Shaping a nanobody against a SnoaL-like protein

An arginine stands on a loop just past a helix in the target, a SnoaL-like protein from Bacillales. With that helix and the hydrophobic side chains of neighbouring strands, it forms the site that this nanobody (VHH) faces. All structures and outcomes here are predictions, with no measured affinities behind them.

Target sequence: MSTQSNNLKVECTENCGNSPKKMLLKELSIAFAENKISFCMDWMTDDVVWDLIGDKQIQGKANFEKVLIQMQGRRALELHIHNIITHGNTGSVNGTLLLNDQQSVAFCDVYNFRGTVKNAKIKAITSYVIKIS

Starting nanobody: QVQLVESGGGLVQSGDSLRLSCTASGRVSSVFIMGWYRQAPGKRRELVADIILFIFTGYADSVKGRFTISRDNTKDTVYLQMNSLKPEDTAVYYCNAEDVLLGKEYWGKGTQVTVSS

Modelled complex:
Amino acid sequence: MSTQSNNLKVECTENCGNSPKKMLLKELSIAFAENKISFCMDWMTDDVVWDLIGDKQIQGKANFEKVLIQMQGRRALELHIHNIITHGNTGSVNGTLLLNDQQSVAFCDVYNFRGTVKNAKIKAITSYVIKIS
Amino acid sequence: QVQLVESGGGLVQSGDSLRLSCTASGRVSSVFIMGWYRQAPGKRRELVADIILFIFTGYADSVKGRFTISRDNTKDTVYLQMNSLKPEDTAVYYCNAEDVLLGKEYWGKGTQVTVSS
Repeated sequence: MSTQSNNLKVECTENCGNSPKKMLLKELSIAFAENKISFCMDWMTDDVVWDLIGDKQIQGKANFEKVLIQMQGRRALELHIHNIITHGNTGSVNGTLLLNDQQSVAFCDVYNFRGTVKNAKIKAITSYVIKIS
Repeated sequence: QVQLVESGGGLVQSGDSLRLSCTASGRVSSVFIMGWYRQAPGKRRELVADIILFIFTGYADSVKGRFTISRDNTKDTVYLQMNSLKPEDTAVYYCNAEDVLLGKEYWGKGTQVTVSS
């Protein structure tokens, strides 16, 4: 896997990638932080919904991609993944992200997969983000 | 379709702080990016800071560590906290908003910030 983490420091608490679905969610979290748009979009359904609670909802893969394109050039300094939990067609990742301007956020992202089949794509992401500095 | 109203500019001394605010109104549902640009006399307008959604911030190198952008989406208001001001920060500061889904950009009328030595 080619890394494009231009100085992104990644830490993951023990056992956060010990199943195929947990490894996928770890890779997606890293790809979002590194703004690896193609990788992220390949895992989304055409009708994916990204709901940033308390802010905006982005409907559709095409619109999601437009938003990610606007975030190109923004660098997180560190990504700390605390927990990855999976059950059935649902998974969640929580952690912290240290941003480029000495600001940090705590996050919890809940992923809903379309079905339980191997390689099922993501139909929804619900994000809870709290500024902590 | 989107109107921007800035406030908070003024004349201050070197080392002082100011807080700018900008409120967006109208069709703001897909306004995902807001930010501040500045233009000093005889210079090009330059990005100072922007914020995507309420989280993803960016800063010009010349203001990092001194300026902080934040956003209050319940009011569609963006703030620029400007600390440790220098005479080089003297400029007209413009609020900018981008409707990312429509590809449209909107500008405020600007607010003057003057920093004397």

Numbering runs sequentially along each chain, without an antibody scheme. Each step makes replacements in the template, the best design so far, and is compared with it.

Problem: What does I52R do in the binder's CDR2 loop?

Solution: Predicted binding is weaker. Binder Ile52 rests against target Gln70, Met71 and Arg74. Arginine keeps the latter two contacts and hydrogen-bonds to the Gln70 backbone, but brings a positive charge close to Arg74. Repulsion may outweigh the new bond. The template keeps isoleucine.

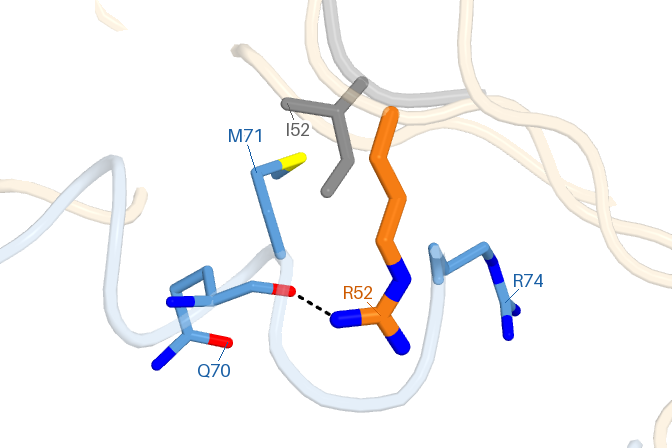
I52R beside target Gln70, Met71 and Arg74, with the old side chain gray, the new one orange and target residues blue. Dashes in these pictures mark polar contacts in a single prediction; a bond that most other predictions lack is treated as absent in the text.

Problem: How does the design respond to F32N in CDR1?

Solution: The modelled interface deteriorates sharply. Binder Phe32 spans target Lys56, Ile58 and Val67, whereas the small, polar asparagine reaches only Lys56. That lysine also loses its salt bridge to binder Asp76 and trades a backbone hydrogen bond from binder Val28 to Val31. Lost hydrophobic cover and this rearrangement could both contribute. Phe32 stays.

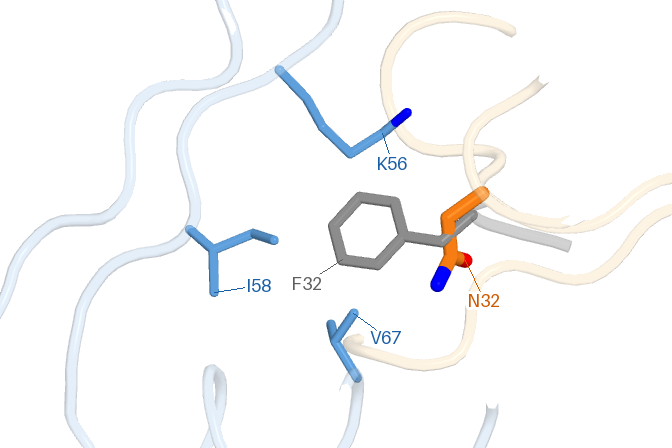
F32N with target Lys56, Ile58 and Val67.

Problem: What follows from V28A+S29Y+V100N, spanning CDR1 and CDR3?

Solution: Binding is predicted to be weaker. Binder Ala28 lacks valine's backbone hydrogen bond to target Lys56, and Tyr29, like serine, only grazes that lysine. Binder Asn100 makes a backbone hydrogen bond to target Lys66 but gives up valine's packing against Lys66 and Gln70. The blame cannot be divided among the replacements, and none is kept.

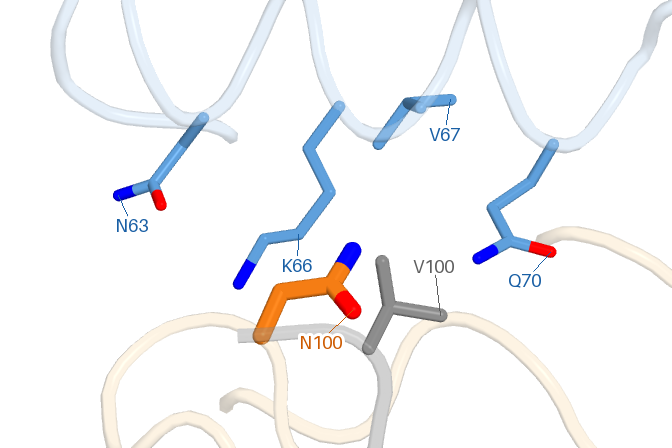
V100N with target Asn63, Lys66, Val67 and Gln70.

Problem: How does L53P+I55L+L101V, in CDR2 and CDR3, compare with the template?

Solution: The modelled interface deteriorates. Binder Leu53 lies against target Trp50, Leu52 and Lys56, while proline touches Val67 instead. Binder residue 55 shifts from target Leu52 and Val129 to Val105 and Lys131. Binder Val101 exchanges packing on target Asn63 for a backbone hydrogen bond to Lys66. Disturbed packing on the strands is a plausible cause, though no replacement is isolated. The template stands.

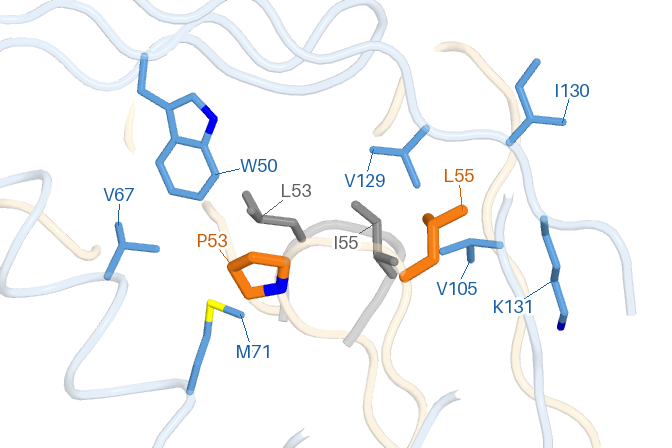
L53P and I55L with target residues including Trp50, Val67, Val105, Val129 and Lys131.

Problem: What happens with D50S in CDR2?

Solution: Predicted binding becomes weaker. Binder Asp50 forms a salt bridge with target Arg74, and serine offers only a neutral hydrogen bond. Binder Ile52 and Phe54 also lose some packing. The arginine appears to prefer a negatively charged partner here, and Asp50 is retained.

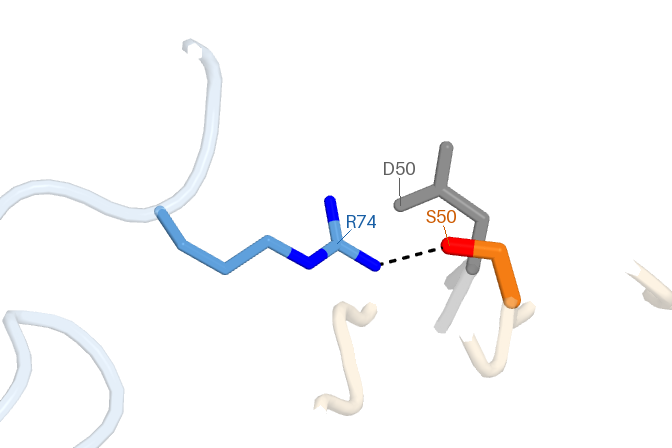
D50S with target Arg74.

Problem: What is the effect of I52P in CDR2?

Solution: Predicted binding is far weaker, and the nanobody can no longer be placed reliably on the target. Proline restricts the backbone and lacks an amide hydrogen, so it may distort the loop that holds binder Ile52 against target Gln70, Met71 and Arg74. It is discarded.

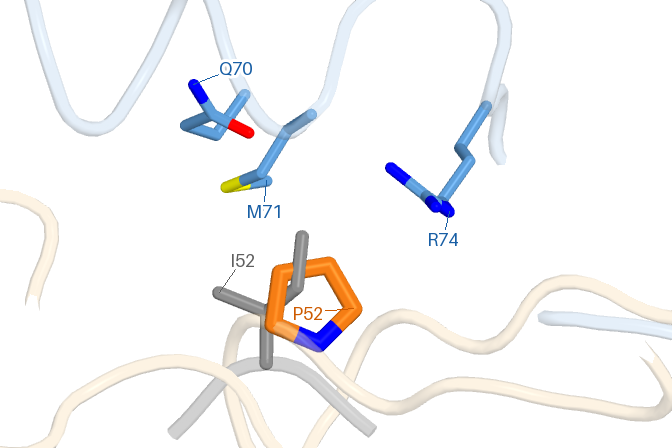
I52P with target Gln70, Met71 and Arg74.

Problem: How does F32N+D50Q+I55F, across CDR1 and CDR2, fare?

Solution: The modelled interface deteriorates severely, leaving no trustworthy arrangement from which to read contacts. F32N is already costly alone, and glutamine at binder position 50 cannot form a salt bridge with target Arg74. Whether phenylalanine at 55 adds harm is unknown. The template is unchanged.

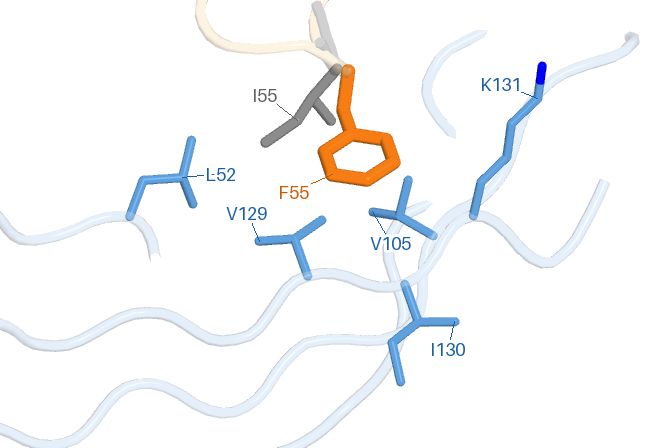
I55F with target residues including Leu52, Val105 and Val129.

Problem: What does I55Y do in CDR2?

Solution: Predicted binding is about the same. Tyrosine keeps isoleucine's contacts with target Leu52 and Val129, reaches Val105 and adds a backbone hydrogen bond to Gln103. Meanwhile binder Ile52 loses target Gln70. This strand surface seems to accept an aromatic ring without rewarding it, and Ile55 remains.

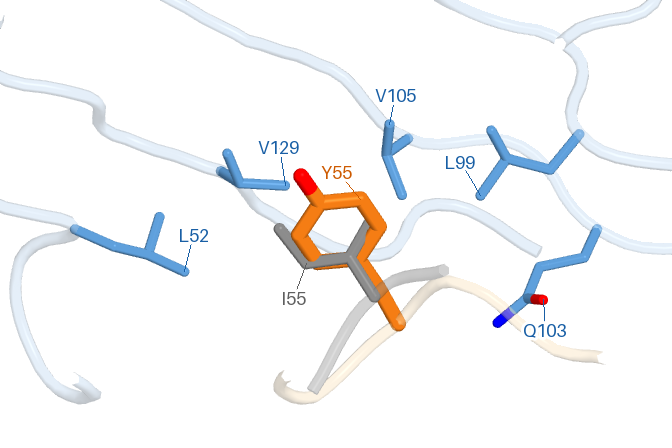
I55Y with target Leu52, Leu99, Gln103, Val105 and Val129.

Problem: What comes of V28T in CDR1?

Solution: The modelled interface improves. Threonine resembles valine in shape, with a hydroxyl in place of a methyl, and keeps the backbone hydrogen bond to target Lys56. The contacts do not explain the gain. Thr28 enters the template.

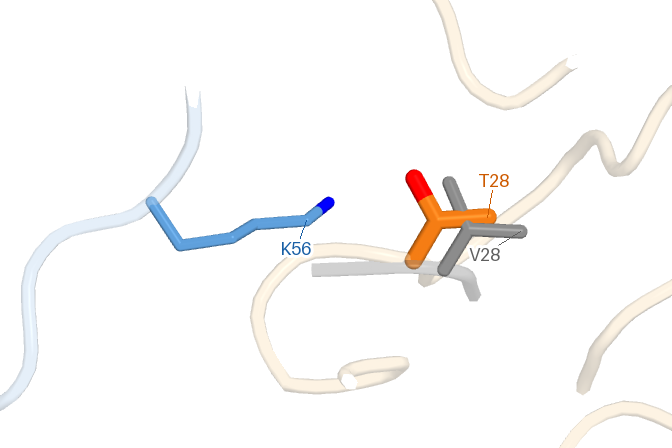
V28T with target Lys56.

Problem: How does the template respond to S29D+I52L+G58K, in CDR1 and CDR2?

Solution: Predicted binding is stronger. Binder Asp29 still only brushes target Lys56, and Leu52 holds target Gln70 and Met71 but releases Arg74. Binder Lys58 lays its long side chain against Arg74, which glycine hardly reached, despite their like charges.

Elsewhere, binder Phe56 gains packing on target Arg74, Leu101 gains Lys66, and Thr57 hydrogen-bonds to Asn100, while binder Phe32 loses its contacts. Closer packing around the arginine may help, but the credit belongs to the set. All three replacements are carried forward.

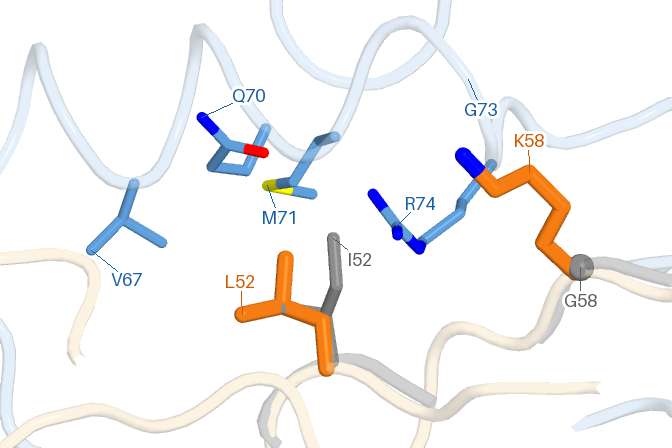
I52L and G58K with target residues including Gln70, Met71 and Arg74.

Problem: What is the result of K104V in CDR3?

Solution: The modelled interface scores no better or worse to any clear degree. Neither lysine nor valine makes a lasting contact with the target, which probably explains why removing the charge matters so little. The template keeps Lys104.

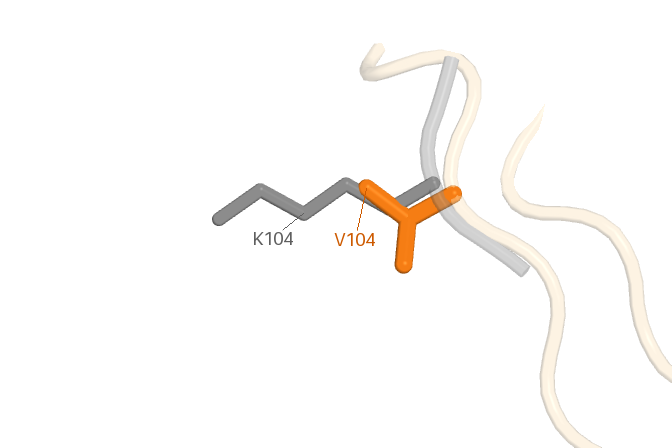
K104V, with no target residue near enough to be drawn.

Problem: How does F32Y in CDR1 affect the design?

Solution: Predicted binding holds level. In this template binder Phe32 has no stable contact with the target, and tyrosine finds none either, so its added hydroxyl has no evident partner. Binder Thr28 loses its backbone hydrogen bond to target Lys56, while Arg71 moves away from that like charge. Phe32 stays.

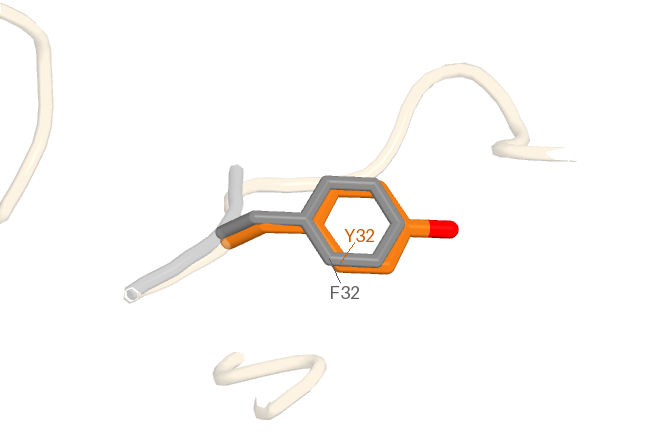
F32Y, with no target residue in drawing range.

Problem: What follows from F54G in CDR2?

Solution: The modelled interface improves. Binder Phe54 lies against target Leu52, Asp55 and Val129, with a backbone hydrogen bond to Asp55, and glycine keeps none of this. Binder Ile55 also leaves target Leu52, and Thr57 loses hydrogen bonds to target Asn100 and Gln103, while framework Thr68 gains packing on Gln103.

These contacts alone do not account for the result. Removing the ring and freeing the backbone may let the nanobody settle differently, and in the resulting model binder Phe32 is back against target Lys56, Ile58 and Val67. Gly54 joins the template.

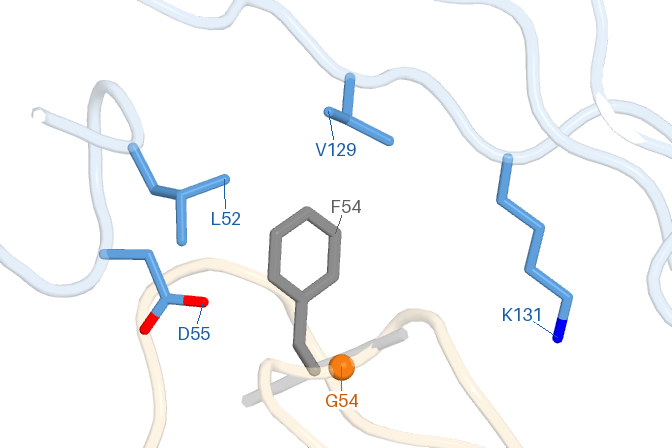
F54G with target Leu52, Asp55, Val129 and Lys131.

Problem: What does F32Q do in CDR1?

Solution: Predicted binding hardly changes. Glutamine surrenders the ring's packing and only skims target Lys56, whose backbone hydrogen bond passes from binder Thr28 to Val31. Binder Ile55 gains target Val105. Given the large loss with asparagine earlier, the need for this ring may depend on the rest of the design, or glutamine may simply be better tolerated. Phe32 is retained.

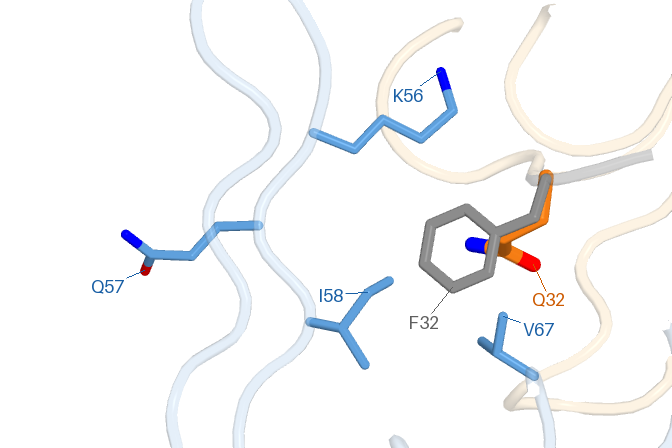
F32Q with target Lys56, Gln57, Ile58 and Val67.

Problem: What happens with L52F in CDR2?

Solution: Predicted binding is much weaker. In this template binder Leu52 touches target Gln70, Met71 and Arg74, and phenylalanine adds Val67. However, binder Tyr59, Thr68 and Ile69 all lose their hold on target Gln103. The larger ring may lever the nanobody away from that side of the site. Leucine stays.

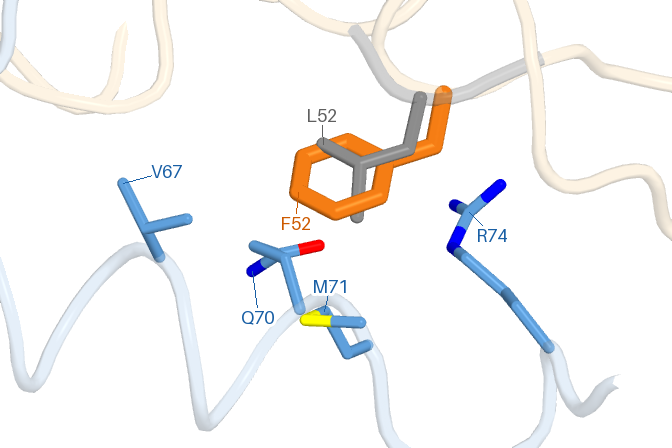
L52F with target Val67, Gln70, Met71 and Arg74.

The best design overall carries V28T+S29D+I52L+F54G+G58K. Its modelled interface is confident, and its predicted binding is far stronger than at the start.

Final nanobody: QVQLVESGGGLVQSGDSLRLSCTASGRTDSVFIMGWYRQAPGKRRELVADILLGIFTKYADSVKGRFTISRDNTKDTVYLQMNSLKPEDTAVYYCNAEDVLLGKEYWGKGTQVTVSS

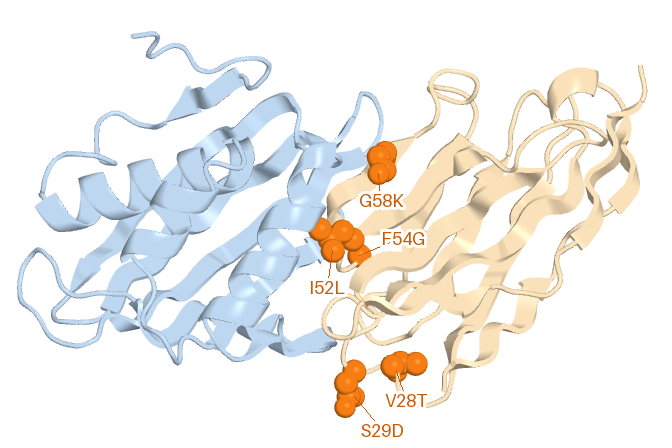
The final complex, with the target pale blue, the binder pale orange and side chains that differ from the start as orange spheres.

The predictions favor an acidic residue at binder position 50 to pair with target Arg74, and a medium aliphatic side chain, leucine or isoleucine, at 52 against target Gln70 and Met71. They disfavor serine at 50 and arginine, proline or phenylalanine at 52. Lysine at 58 is accommodated beside Arg74, though it is tested only in combination.

Hydrophobic residues carry much of the remaining modelled interface. Binder Leu53 covers target Trp50 and Leu52, Ile55 meets Leu99 and Val129, and Phe56 lies against target Phe32, Met71 and Leu97. Binder Val100 and Leu101 rest on the helix around target Lys66. Polar links worth preserving join binder Tyr59 and Ile69 to target Gln103, binder Arg71 to target Asp55, and binder Asp76 to target Lys56.

The models also favor threonine over valine at binder position 28 and glycine over phenylalanine at 54. At 32, phenylalanine is never bettered, tyrosine and glutamine are tolerated where tried, and asparagine is best avoided. Extra local contacts do not ensure stronger predicted binding, so each side chain should be judged by how the whole nanobody sits.